# Mutating a minibinder against a Phaeodactylibacter protein

The target is a putative restriction endonuclease domain-containing protein from Phaeodactylibacter.

Target sequence: MEAEPLKDFSLEAYLSLEQESGIKYEYHDGTVVAMAGGTIEHGLISGNIFGELKLGLRGHQKPCRAINGEVKLHIASFNKYLYPDAMAICGPLQRAPQHQDAIINPTIIVEVLSASTERYDRGDKFFFYRQIPTLKAYILIDQYSPSIETYNRIGDLWQITRTTGLDKSLAIEALNLEIPLSAVYEGVEWE

Starting binder: MEEAKVKFDPDDPDEITVFVPANITEEELEEIIEELPREVKEYGFSSDVLEQFKEMLYDFHRGNR

All structures and binding outcomes here are computed rather than measured.

## E3I, F19H, D59E, F60R

In the starting binder, Glu3 grazes target Leu157, Phe19 rests on target Gln159, and Asp59 forms a salt bridge with target Arg122. Binder Phe60 sits among target Phe126, Arg130, Tyr151, Trp158 and Ile160.

The variant ranks far worse than the start and has no reliable pose. A charge in the largely aromatic pocket is a plausible cause, though none of the mutations is isolated.

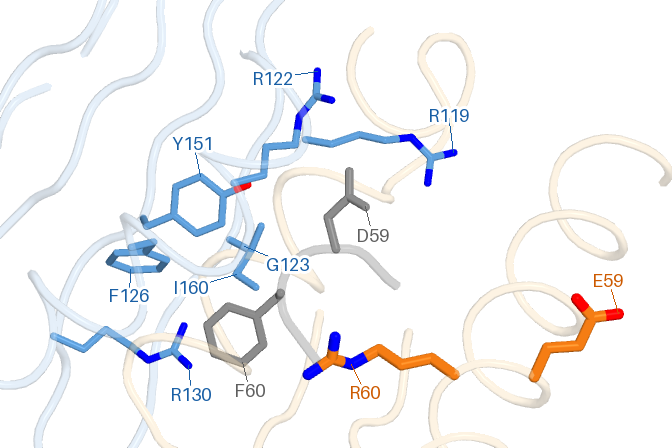
F60R and D59E laid onto the earlier pose near target Arg122, Phe126 and Tyr151, with old side chains gray, new ones orange and target residues blue. Each close-up shows one of several predicted models, with close polar atoms joined by dashes; some don't hold up in repeat predictions, and the text doesn't count them.

## V20M, P21I

Binder Val20 pairs its backbone with target Trp158 and leans on target Ile160, while Pro21 touches target Leu157. These mutations are predicted to weaken binding greatly. No dependable pose emerges; larger side chains and the loss of proline's rigidity may disturb the strand pairing.

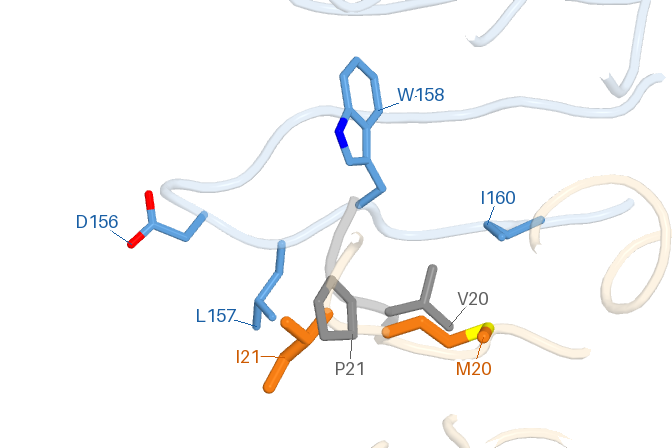
V20M and P21I beside target Leu157, Trp158 and Ile160.

## D59S, F60R

On the binder's second helix, this variant replaces the aspartate paired with target Arg122 and the ring in the aromatic pocket. It ranks far worse, and its placement is uncertain. The recurrence of F60R adds to the suspicion that arginine suits the pocket poorly, but Asp59 changes both times too.

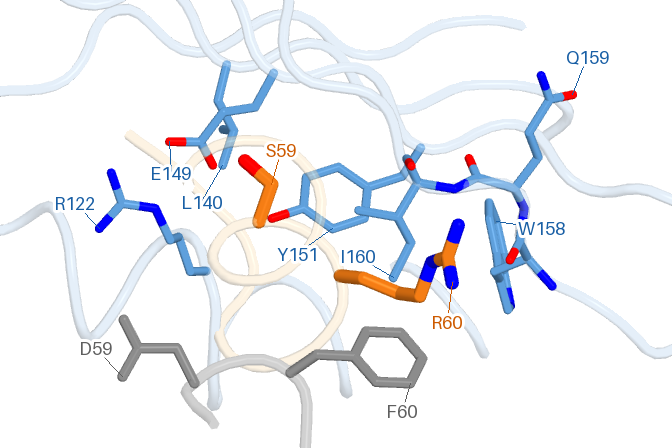
F60R and D59S laid onto the earlier pose near target Arg122, Tyr151 and Trp158.

## I16S, A22V, F53M, F60V

Binder Ile16 skims target Ile160 to Arg162, and Ala22 lightly touches target Arg130, Asp156 and Trp158. Binder Phe53 lies against target Ile160 and Arg162, and binder Phe60 occupies the pocket.

The set is expected to hurt badly. With no trustworthy pose, the reason is a guess: removing two rings and an isoleucine may cost both interface and core packing.

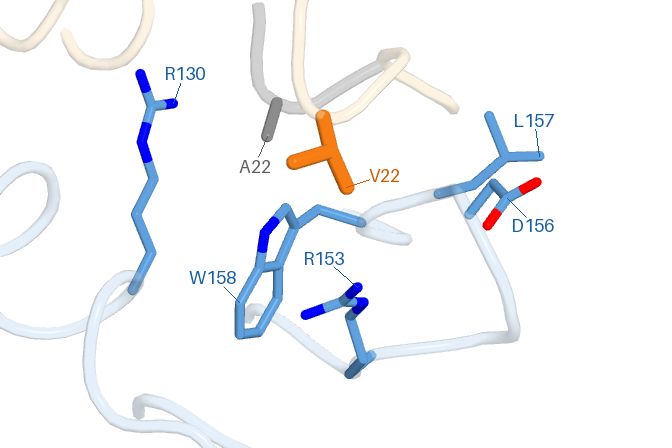
A22V near target Arg130, Asp156 and Trp158.

## D12E, F19Y, L57K, R62E

Binder Asp12 pairs with target Lys168, Phe19 contacts target Gln159, Leu57 brushes target Ile160, and Arg62 lies near the like charge of target Arg119. Much weaker binding is predicted, without a settled pose. Any relief of repulsion by R62E may be outweighed by placing lysine at a probably buried position.

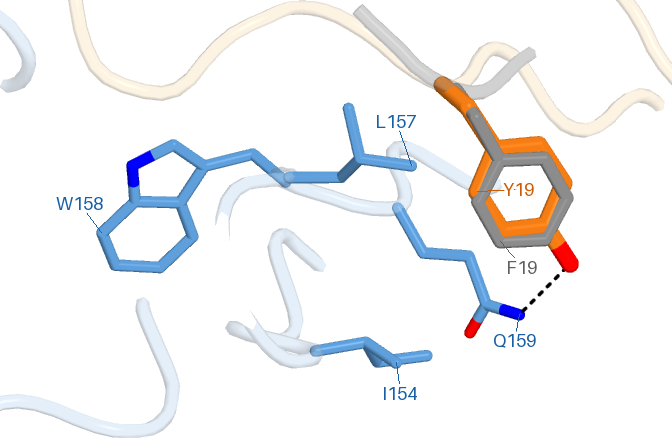
F19Y near target Ile154, Leu157 and Gln159.

## E15R, E55P

Binder Glu15 rests on target Thr161, and Glu55 just reaches target Arg119. The pair is predicted to be harmless, ranking about the same, so the start remains the running best.

Binder Arg15 keeps the contact with target Thr161, Pro55 has no steady partner, and Arg65 loses its salt bridge to target Asp124. That bridge appears dispensable here, and the helix seems to tolerate this proline.

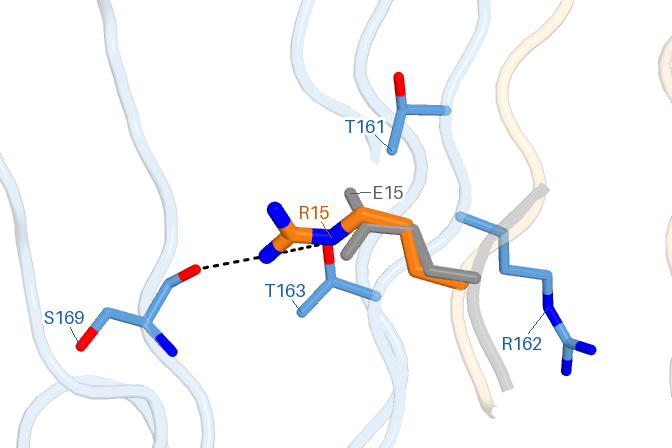
E15R beside target Thr161 and Arg162.

## E2R, A22S, L57Q, D59Y

Binder Glu2 touches target Leu157, and Asp59 pairs with target Arg122. Binder Ala22 and Leu57 make only glancing contacts, around target Trp158 and Ile160 respectively. The variant ranks far worse and cannot be placed with confidence. Losing the salt bridge or making position 57 polar could each contribute.

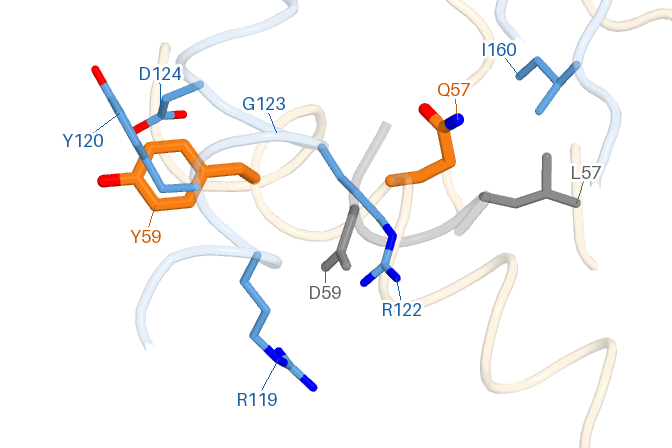
D59Y and L57Q laid onto the earlier pose near target Arg119, Arg122 and Ile160.

## E2Q, E3L, F60W, R65M

Binder Glu2 and Glu3 lie by target Leu157, Phe60 fills the pocket, and Arg65 pairs with target Asp124. This variant ranks worse, though by less than the earlier Phe60 replacements. Its pose is also unreliable. Tryptophan may preserve some aromatic packing while fitting less well.

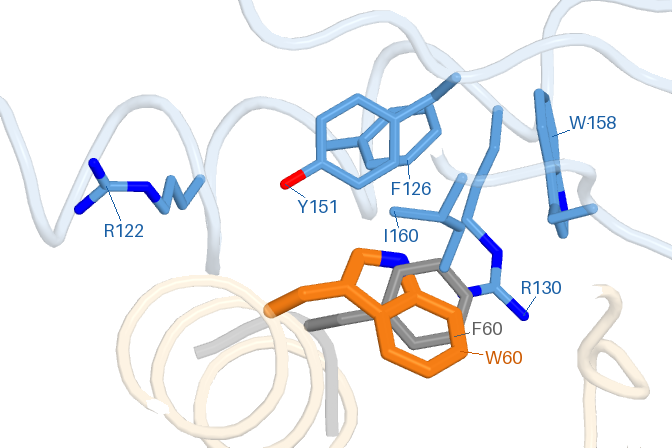
F60W among target Phe126, Arg130, Tyr151 and Trp158.

## E2V, V20N, A22Y, N64V

Binder Glu2 contacts target Leu157, and Val20 lies along target Trp158 and Ile160. Binder Ala22 grazes target Arg130, to which binder Asn64 hydrogen-bonds. The combination is predicted to be very harmful and yields no clear pose. One possibility is that V20N buries an unsatisfied amide where the strands meet.

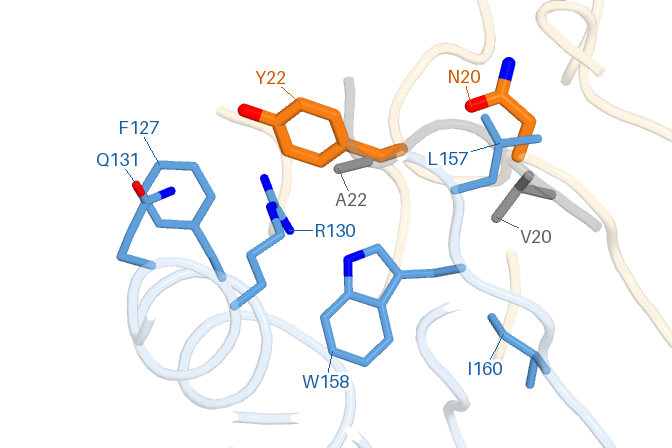
V20N and A22Y near target Arg130, Trp158 and Ile160.

## T17Y, A22Q, D48E, Q52F

Binder Thr17 touches target Gln159 and hydrogen-bonds to target Thr161. Binder Ala22 scarcely reaches the target, Asp48 has no steady contact, and Gln52 hydrogen-bonds to target Arg162.

The variant ranks better and becomes the running best. Binder Gln22 hydrogen-bonds to target Trp158 and the backbone of target Arg130, and pairs backbones with target Asp156. The longer Glu48 reaches target Arg162 for a salt bridge, Phe52 lies against target Glu149 and Arg162, and Tyr17 covers target Gln159 and Thr161.

Elsewhere, binder Met56 gains packing on target Tyr151 and Ile160, while losses include binder Asp12's salt bridge. Added anchoring at both ends of the paired strands probably helps, but no single mutation can take the credit.

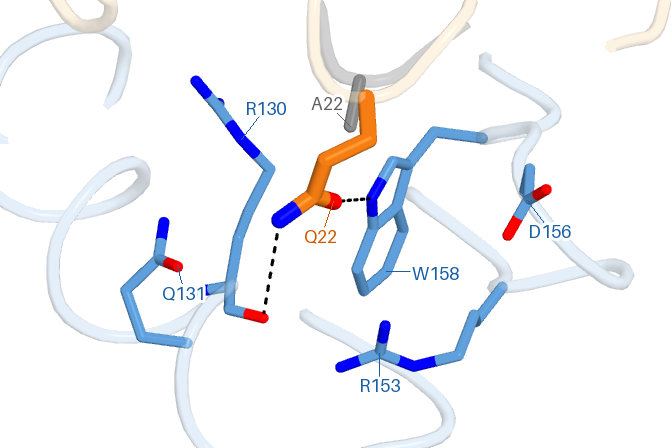
A22Q with target Arg130, Asp156 and Trp158.

## M56R, N64Q

Binder Met56 contacts target Tyr151 and Ile160, while Asn64 touches target Phe127 and hydrogen-bonds to target Arg130. This variant is predicted to bind more tightly, and both mutations carry forward.

Binder Gln64 keeps the same contacts, and Arg56 lies against target Arg122 despite their like charges. Binder Gln22 gains packing on target Trp158, and Phe53 takes over from Phe60 against target Ile160. Binder Asp59 loses a salt bridge with target Arg119. These mixed changes do not clearly explain the gain.

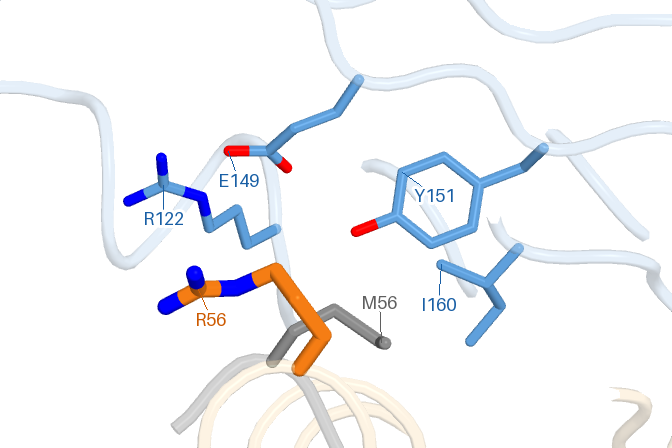
M56R among target Arg122, Glu149, Tyr151 and Ile160.

## F60V, R62I

Binder Phe60 now nestles against target Phe126, Arg130 and Trp158, and binder Arg62 rests on target Arg119. The variant ranks far worse than the running best, with no credible pose. Valine is probably too small for the pocket, although R62I may also cost packing.

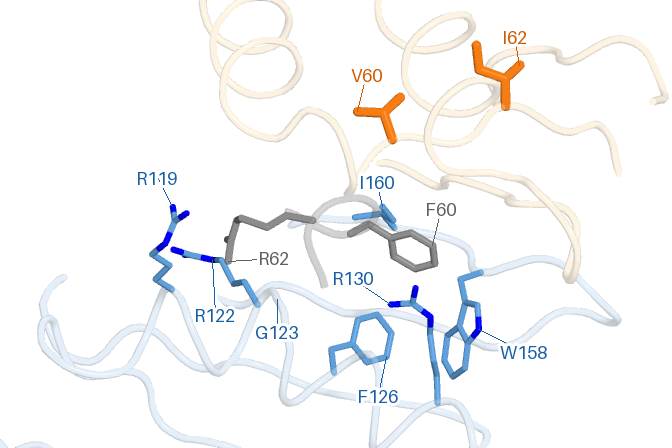
F60V and R62I laid onto the earlier pose near target Arg119, Phe126, Arg130 and Trp158.

## V18D, L57I

Binder Val18 pairs its backbone with target Ile160, which binder Leu57 only brushes. The mutations are expected to hurt severely, and the pose is unresolved. Aspartate favors strands poorly and is costly to bury, so it may disrupt the pairing.

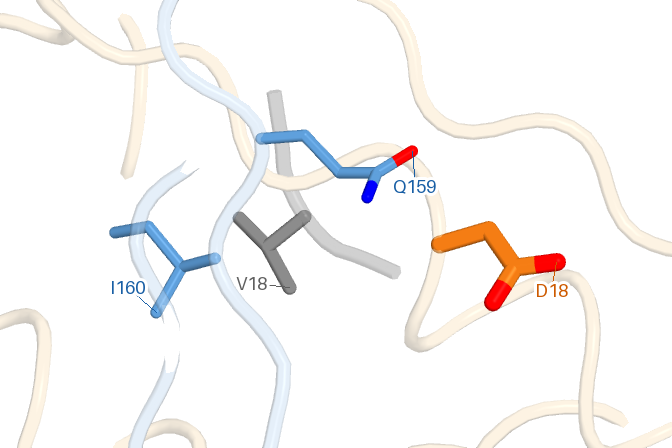
V18D laid onto the earlier pose beside target Gln159 and Ile160.

## F53M, D59G

Binder Phe53 sits against target Ile160 and Thr161, and Asp59 against target Arg122. This pair is predicted to weaken binding sharply.

Binder Met53 makes no steady contact, Gly59 only skims target Arg122 and Gly123, and Ile16 loses a backbone hydrogen bond to target Thr161. Lost packing and a more flexible helix may outweigh a new salt bridge from binder Arg56 to target Glu149.

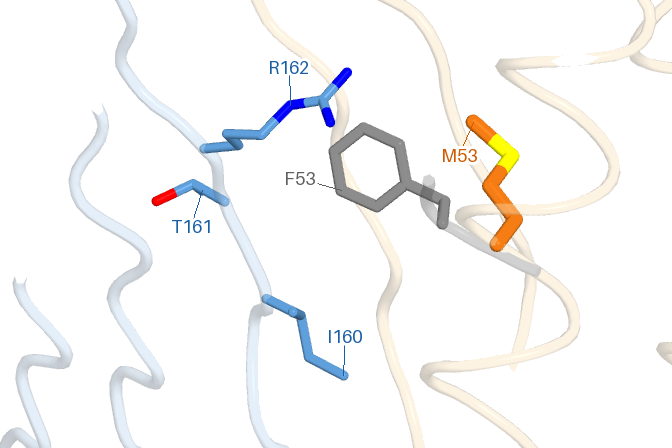
F53M near target Ile160, Thr161 and Arg162.

## K5R, Y17I

Binder Lys5 has no steady target partner, and Tyr17 covers target Gln159 and Thr161. The pair is predicted to be helpful, giving a new running best.

Binder Arg5 also lacks a steady partner, and Ile17 keeps the tyrosine's contacts. Salt bridges form from binder Glu15 to target Arg162 and from binder Arg56 to target Glu149, while binder Ile16 loses its backbone hydrogen bond. Isoleucine's preference for strands may settle this edge, though K5R could contribute indirectly.

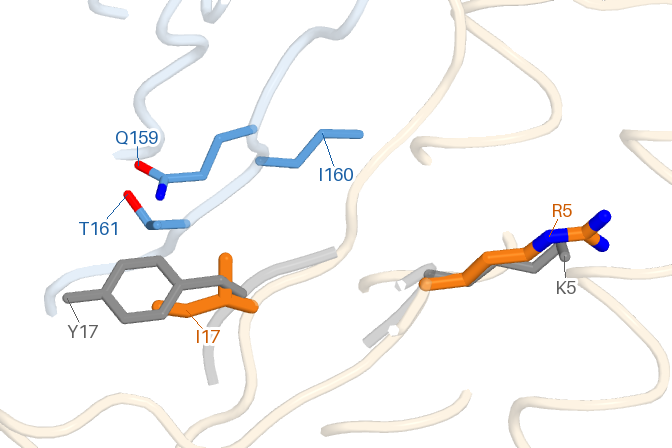
Y17I and K5R with target Gln159, Ile160 and Thr161.

## D12T, F53L, R56L, L57F

In the running best, binder Asp12 again pairs with target Lys168. Binder Phe53 contacts target Ile160 and Thr161, Arg56 meets target Arg122 and Glu149, and Leu57 grazes target Ile160.

The variant ranks worse. Binder Leu56 finds target Tyr151 and Ile160, and Ile16 pairs backbones with target Arg162, but the other mutated residues have no steady contact. Losing the ring and the salt bridges of binder positions 12, 15 and 56 probably outweighs these gains.

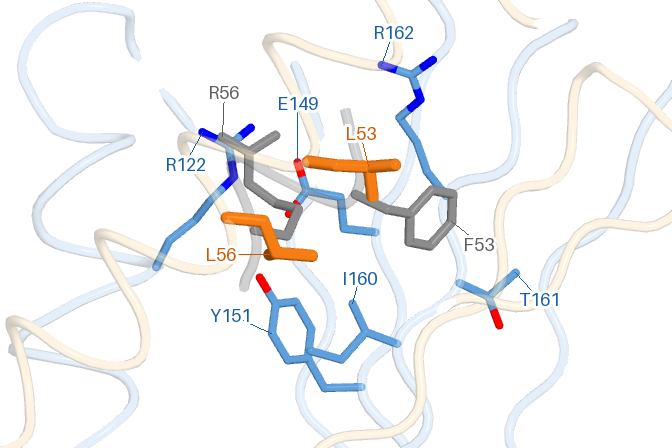
R56L and F53L near target Glu149, Tyr151 and Ile160.

## E2P, E15D, I16N, F53I

Binder Glu2 now has no steady contact, Glu15 pairs with target Arg162, Ile16 brushes target Ile160, and Phe53 rests on target Ile160 and Thr161.

This variant is predicted to bind far more weakly. The shorter Asp15 hardly reaches target Arg162, binder Asn16 only skims the target strand, and binder Pro2 and Ile53 lack steady partners. The lost salt bridge and ring are likely causes, perhaps with weaker core packing from I16N.

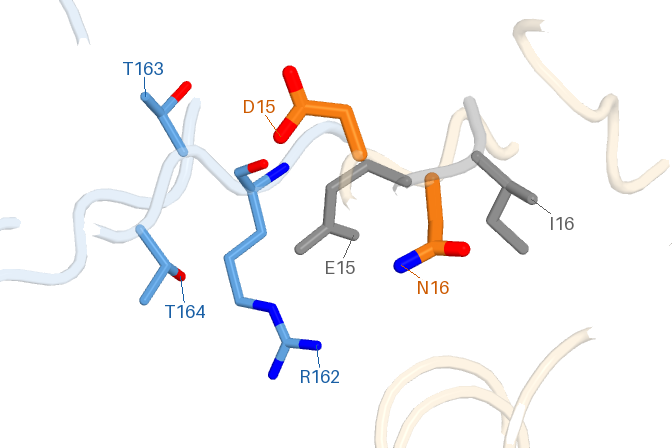
E15D and I16N near target Arg162, Thr163 and Thr164.

## The final design and what the target wants

The overall best carries K5R, T17I, A22Q, D48E, Q52F, M56R and N64Q. It ranks far better than the start, with a confidently predicted interface.

Final binder: MEEARVKFDPDDPDEIIVFVPQNITEEELEEIIEELPREVKEYGFSSEVLEFFKERLYDFHRGQR

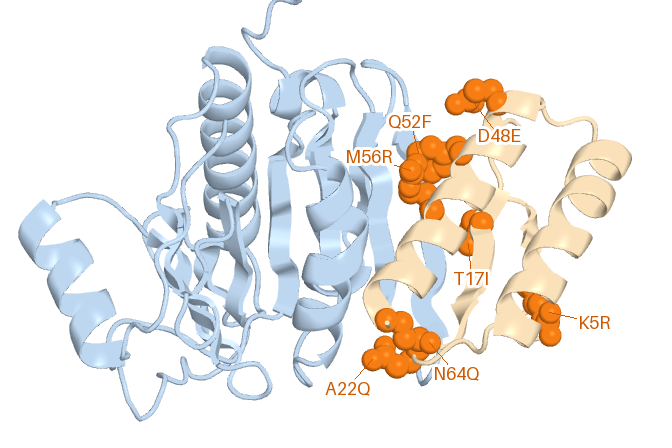
The final complex, with the target pale blue, the binder pale orange and side chains that differ from the start as orange spheres.

The predictions favor a binder strand that pairs with target Trp158 and Ile160 through Val18 and Val20. Around these valines, hydrophobic Ile17, Phe19 and Pro21 cover target Thr161, Gln159 and Leu157. Just beyond the strand, binder Gln22 supplies hydrogen bonds to target Arg130, Asp156 and Trp158.

On the binder helix, they favor Phe60 against target Phe126, Arg130 and Trp158, Phe53 against target Ile160 and Thr161, and Phe52 against target Glu149 and Arg162. Long charged side chains complete the site: binder Glu15 and Glu48 pair with target Arg162, and binder Arg56 with target Glu149.

Every variant replacing binder Phe53, Leu57, Asp59 or Phe60 ranks worse, as does every one putting a polar side chain at position 16, 18 or 20. The mutations always come in groups, so these individual preferences are inferences. On that evidence, the predictions favor keeping the rings and the hydrophobic strand intact and adding polar contacts around them.